# Mutating a nanobody against a cytochrome c domain

The target is a cytochrome c domain-containing protein from Alphaproteobacteria.

Target sequence: MFLSIIILPQVIKADDLFDLGKKIFLEKGNCTTCHTLNDANSYGNVGPNLDEIKPDIARILLAVTNGIGVMPSYEGELSKSEIIAVATYVAQITN

Starting nanobody, numbered sequentially along the chain: QVQLVESGGGLVQSGDSLRLSCTASGRIFDLLSIGWYRQAPGKRRELVADIILQTAKIYADSVKGRFTISRDNTKDTVYLQMNSLKPEDTAVYYCNALTEENLPEYWGKGTQVTVSS

Structure prediction before any mutation:
Amino acid sequence: MFLSIIILPQVIKADDLFDLGKKIFLEKGNCTTCHTLNDANSYGNVGPNLDEIKPDIARILLAVTNGIGVMPSYEGELSKSEIIAVATYVAQITN
Amino acid sequence: QVQLVESGGGLVQSGDSLRLSCTASGRIFDLLSIGWYRQAPGKRRELVADIILQTAKIYADSVKGRFTISRDNTKDTVYLQMNSLKPEDTAVYYCNALTEENLPEYWGKGTQVTVSS
């Protein structure tokens, strides 16, 4: 038992990020109005169908942070952790 | 608590290179993210380059191929190598770090980069 306690710097909480990301997608991010994503029961068609394009996490982070086209920037609207969370959720559920 | 100290900004000509440094008061390996934003006068602050989840490197489309983010864990320092600078790269560049998803982000004071034609 003595060696079972490893004081690691915060083990990245992937499940926490996924759960927070889904919540942001449905609520604070209001992503359902524009995007299709079946896991979220989202059928918006103003933006891309996320199940089809299967964006990687880097692409999602960039789009949410800086905006692209008609998609607004969420910098200043969502915290950095919320943006990472929603990007994590979308990337995980589509890839 | 993280303190971020930036250096390397300055006035240069179009086509020149600069290297920005950001030294963190703590191990950068432990950060959820560390990277660079910039804000030009009258513009919204935008993400320029970032290292997230310890592995992924992200670049804004406007800088891809010209800018490179890297880190040196032995110095707790992240670098932004900026090549082929353009006047539109003129901005205050800010280092940003996030330690955990539920904690606030940490910002440096910013360093001015000015690119004249």

Every structure and effect on binding described here comes from computation, not experiment.

## CDR2 and CDR3

Swapping in I52V is predicted to leave the nanobody about an equally good binder. In CDR2, I52 rests against target L61, and the shorter valine keeps that contact while also meeting target I84. Either branched side chain seems to suit this hydrophobic patch. The parent sequence stays as it is.

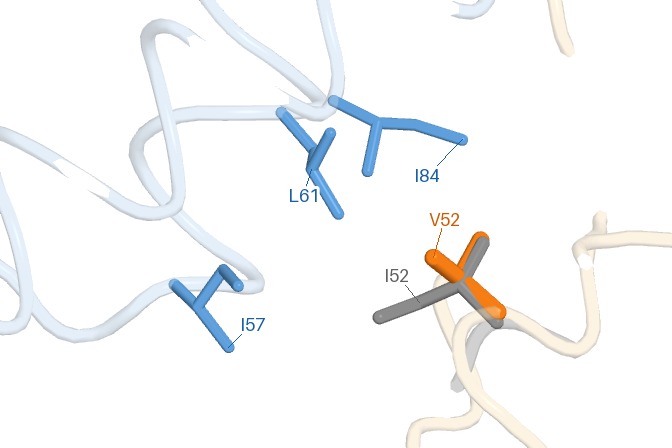
I52V near target I57, L61 and I84, with the old side chain gray, the new one orange and target residues blue. Each close-up shows one of several predicted models, with close polar atoms joined by dashes; only those that persist from model to model count as bonds in the text.

It would seem that E100Y lowers predicted affinity. E100, in CDR3, forms a salt bridge with target K13, which neutral tyrosine cannot reproduce. Losing that pair may be the cost, although the variant has no reliable pose to inspect.

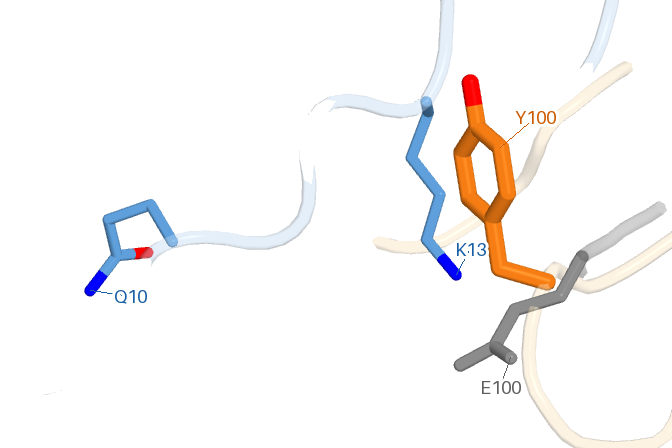
E100Y beside target Q10 and K13.

The model suggests that E105P leaves affinity far lower than before. This CDR3 glutamate lies against target K80 and hydrogen-bonds to its backbone. Proline lacks that reach and could also distort the loop, but the variant's placement is too uncertain to tell.

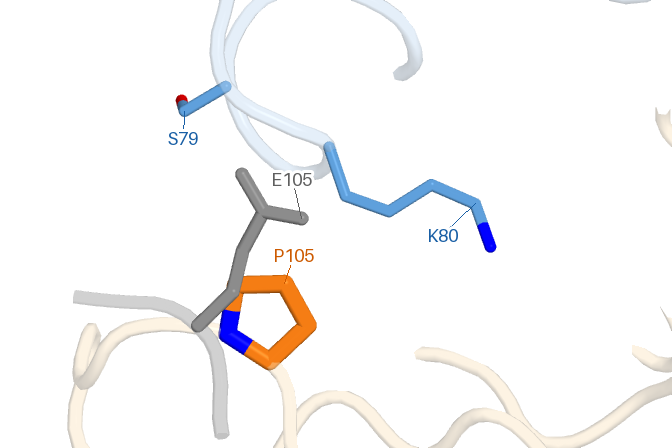
E105P beside target S79 and K80.

## CDR1, CDR2 and CDR3

L32I+S33Y leaves the predicted hold on the target far looser than the parent sequence's. In CDR1, L32 contacts target I84 and S33 hydrogen-bonds to target K80. No dependable pose emerges. Tyrosine may crowd the lysine, but the two mutations cannot be judged separately.

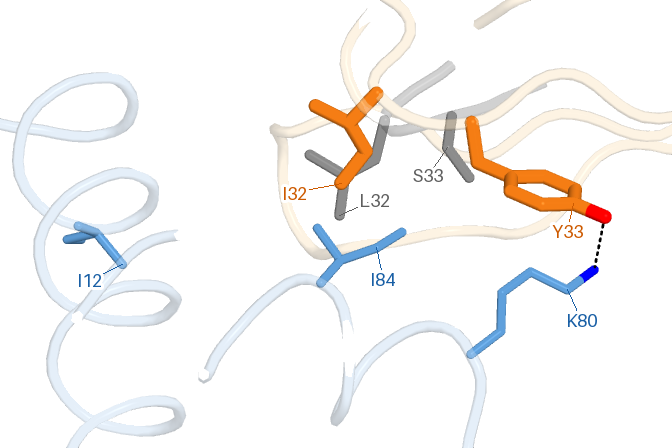
L32I+S33Y with target I12, K80 and I84.

With Q54S+E100Q swapped in, the nanobody is expected to bind about as well as before, and the parent sequence stands. CDR2 position 54 has no stable target contact either way. Q100 gives up the salt bridge and only grazes target Q10 and K13. Elsewhere, binder L47 gains contact with target L62, while binder E105 loses its backbone hydrogen bond. The K13 salt bridge therefore looks dispensable, at least in this combination.

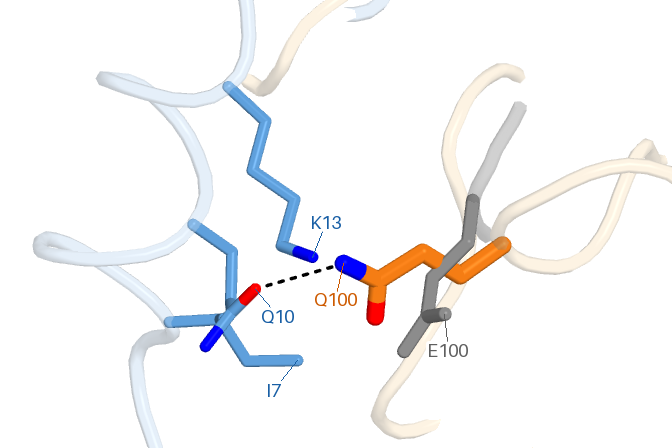
E100Q with target I7, Q10 and K13.

E100L appears to reduce predicted affinity. Leucine removes the pairing with target K13, and the complex cannot be placed with confidence. Since the glutamine variant holds level, charge alone is an incomplete explanation; in this parent sequence, the site may prefer a flexible polar group.

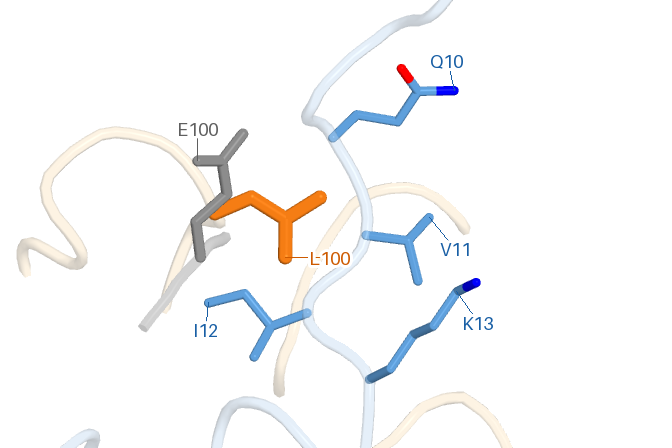
E100L with target Q10, V11, I12 and K13.

According to the model, S33W+I58M leaves affinity far lower. It replaces both the serine bonded to target K80 and the CDR2 isoleucine nestled against target A58 and L62. Tryptophan could be too bulky or methionine a poorer fit, and no trustworthy pose is available to distinguish these.

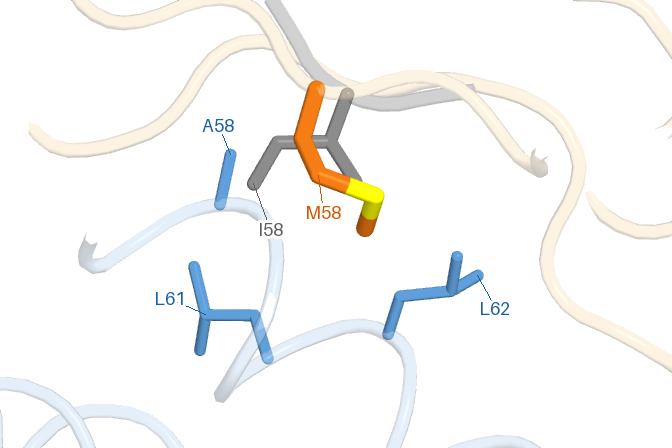
I58M with target A58, L61 and L62.

I58W greatly loosens the predicted hold, and no well-defined complex results. Tryptophan is still hydrophobic, so shape is the likelier problem: the helical surface at target A58 and L62 may accommodate a compact isoleucine but not a broad ring.

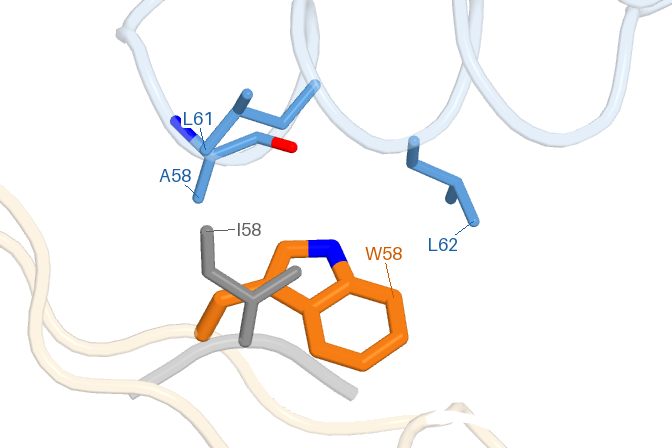
I58W with target A58, L61 and L62.

Swapping in Q54M+L98H is predicted to make a far weaker binder. Binder Q54 has no lasting contact, whereas L98 in CDR3 sits against target K80 and S81. That makes the polar histidine ring the more natural suspect, but the mutations come together and the variant's pose is unresolved.

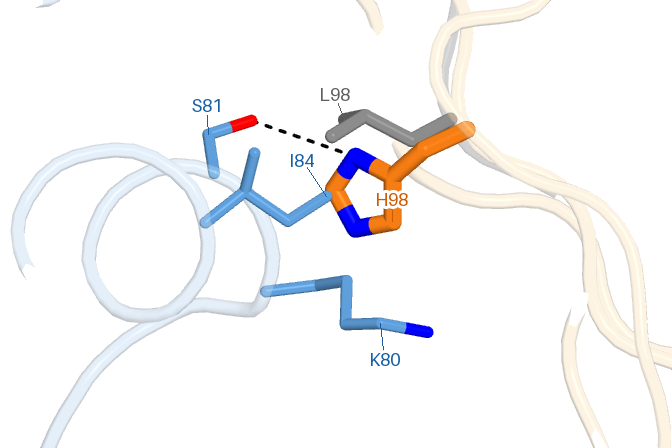
L98H with target K80, S81 and I84.

It would seem that S33R+L53R leaves predicted affinity far lower, with no convincing pose. S33 bonds to target K80, and L53 in CDR2 just brushes target L17 and I57. The arginines would plausibly bring positive charge toward a lysine and a hydrophobic patch, respectively, so either could be responsible.

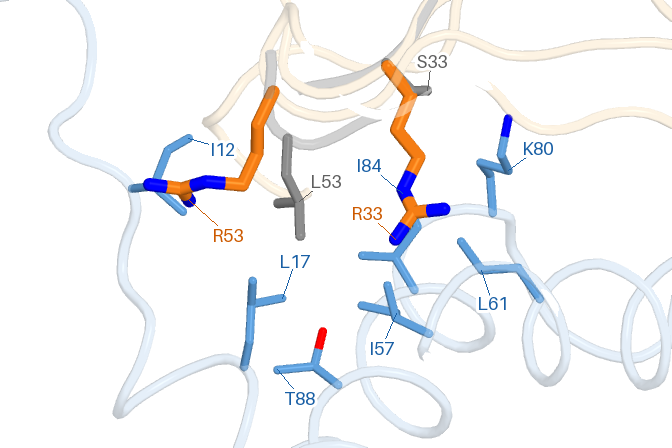
S33R+L53R, laid onto the earlier design's pose, with target I12, L17, I57, L61, K80, I84 and T88.

## The surfaces around target K80 and L17

The model suggests that L98V raises affinity. Valine keeps leucine's contact with target K80 but not with S81, and binder S33 loses its hydrogen bond to K80. In exchange, binder L47 meets target L61, binder I52 meets target I57, and binder L103 meets target I12. The smaller side chain may let the nanobody settle more closely onto these hydrophobic residues. This variant becomes the parent sequence.

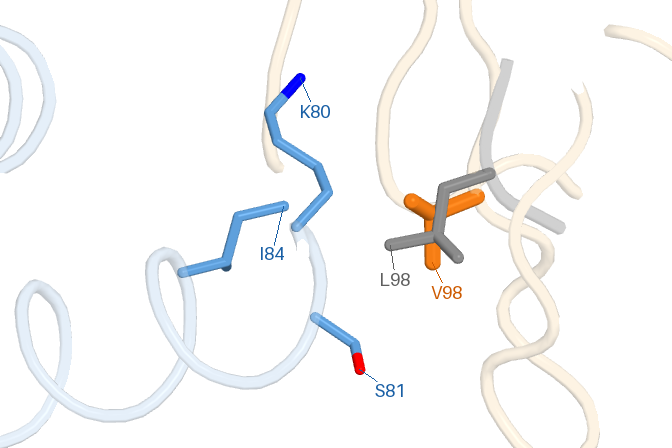
L98V with target K80, S81 and I84.

D50Y leaves the modelled hold far looser than that of the new parent sequence. D50, in CDR2, forms a salt bridge with target K80. Tyrosine removes the charge and adds bulk, either of which could explain why no credible pose remains.

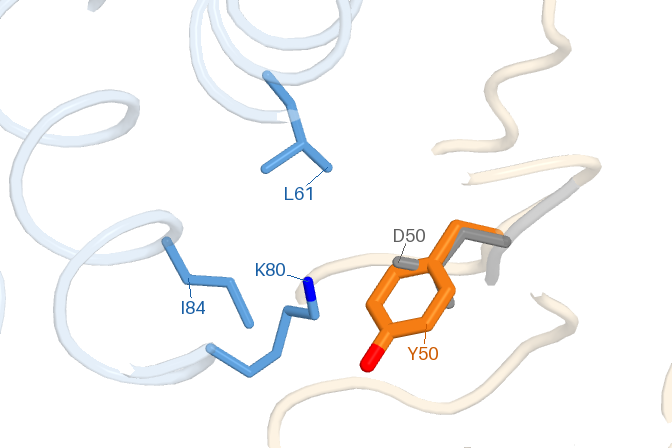
D50Y with target L61, K80 and I84.

Swapping in L53F is expected to give a stronger binder. Where leucine only skims target L17 and I57, phenylalanine presses against both and reaches target I84. The larger ring probably fills space over this hydrophobic patch. L53F joins the parent sequence.

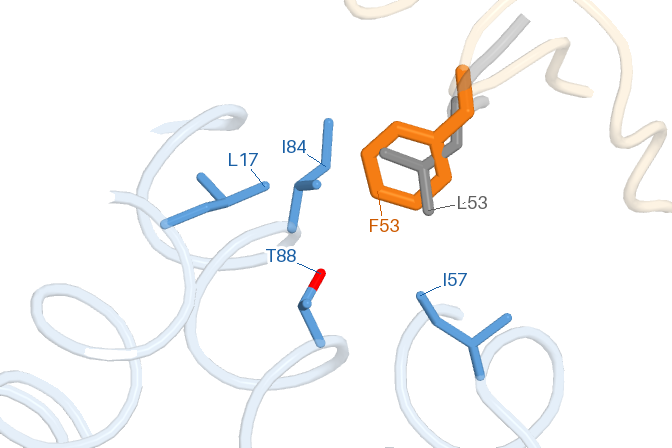
L53F with target L17, I57, I84 and T88.

K57L+E100W appears to raise predicted affinity. Binder position 57, in CDR2, has no consistent target contact before or after. In this parent sequence E100 no longer pairs with target K13 and only brushes target V11 and I12, while W100 lies against target L17. Binder F53 loses contact with target I84.

Unlike the earlier tyrosine and leucine, tryptophan has no salt bridge to displace, and its large ring may reach L17 more easily. Its contribution cannot be separated from that of K57L, and both are carried forward.

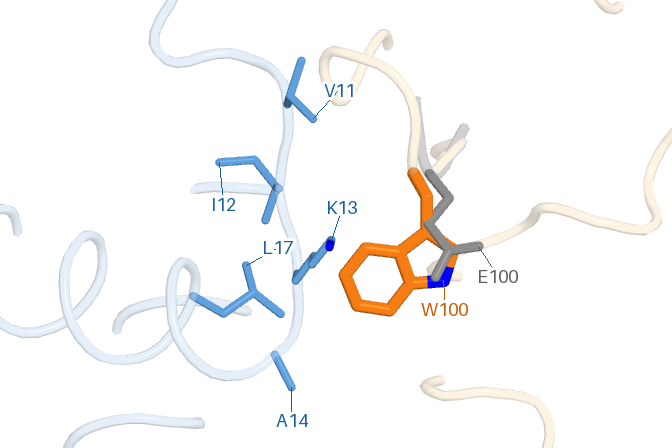
E100W with target V11, I12, K13, A14 and L17.

## The CDR3 loop

The model suggests that N102V leaves affinity lower than before. N102 hardly contacts target Q10, whereas valine rests on target I12 and L20 and makes a backbone hydrogen bond to target S81. However, binder W100 comes off target L17. The loop may be trading a more valuable contact for these new ones.

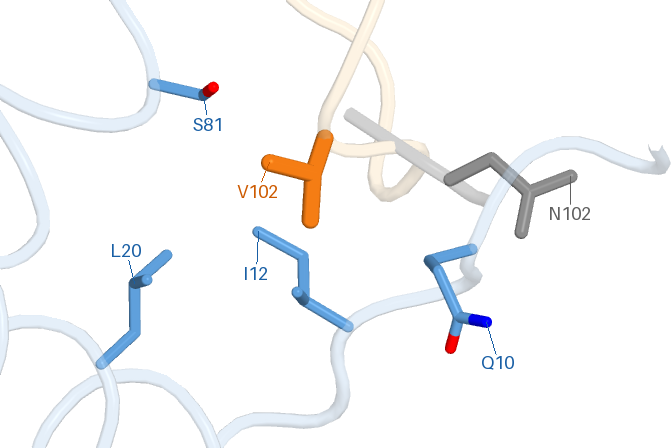
N102V with target Q10, I12, L20 and S81, the old binder laid onto the new pose.

N102I loosens the predicted hold relative to the parent sequence. Isoleucine finds no stable partner in place of asparagine's faint contact with target Q10. Binder Y37 gains contact with target E75, and binder V98 with target S81. Meanwhile, target R59 loses both its salt bridge to binder D61 and its like-charged neighbor, binder K64. These mixed changes give no clear cause, though both branched residues at 102 may shift the loop unfavorably.

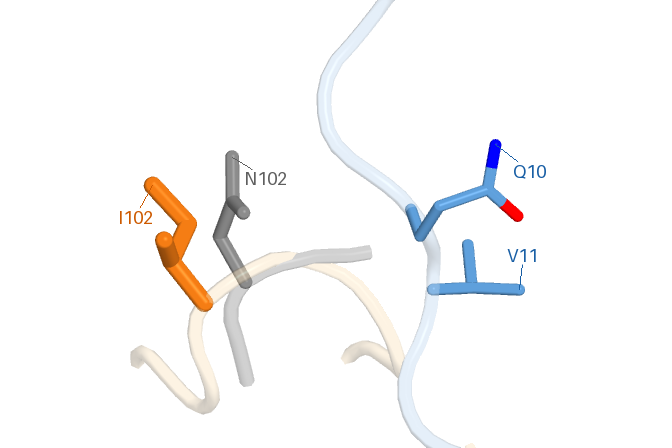
N102I with target Q10 and V11.

Swapping in E105I is predicted to leave a far weaker binder. Isoleucine touches target S79 and K80 but cannot make glutamate's hydrogen bond to the K80 backbone. Binder D61 and K64 again lose their contacts with target R59. Taken with the proline result, this suggests that position 105 needs a polar or acidic group, although the Q54S+E100Q variant holds level without that particular bond.

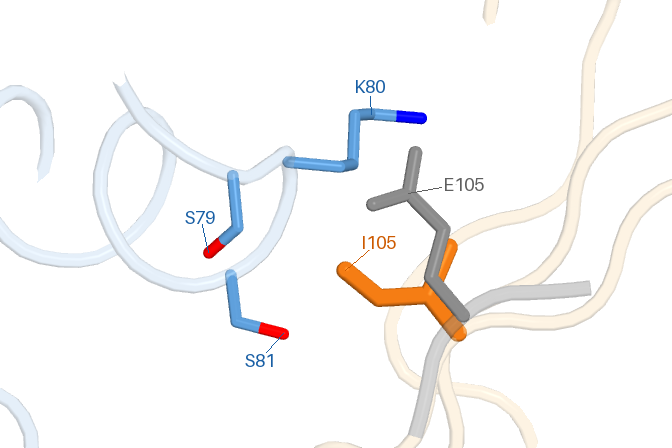
E105I with target S79, K80 and S81.

## What the target wants

The best design carries L53F+K57L+L98V+E100W. It is predicted to bind far better than the starting nanobody, with moderate confidence in the modelled interface.

Final sequence: QVQLVESGGGLVQSGDSLRLSCTASGRIFDLLSIGWYRQAPGKRRELVADIIFQTALIYADSVKGRFTISRDNTKDTVYLQMNSLKPEDTAVYYCNAVTWENLPEYWGKGTQVTVSS

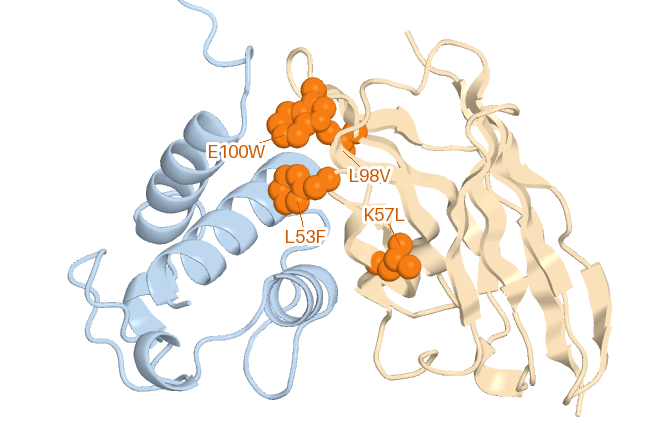
The whole final complex, with the target pale blue, the binder pale orange and side chains that differ from the start as orange spheres.

The predictions favor a polar setting for target K80, with binder D50 supplying a salt bridge, framework Y37 a hydrogen bond, and E105 a bond to the backbone. Beside the lysine, small hydrophobic valine suits binder position 98. Framework R45 and D61 pair with target E75 and R59, though neither is mutated here.

The predictions also favor hydrophobic cover for the target's helices. Binder L47 and I58 lie over target L61 and L62, and binder position 52 accepts isoleucine or valine. Around target L17, binder L32 is joined by aromatic F53 and W100, the last supported only together with K57L.

They disfavor tyrosine at binder position 50, tryptophan at 58, valine or isoleucine at 102, and proline or isoleucine at 105. Large residues at 33 also look risky, although each appears only alongside another mutation. Added bulk seems useful where it reaches incompletely covered hydrophobic surface, and costly where it displaces a snug fit or the acidic partners of target K80.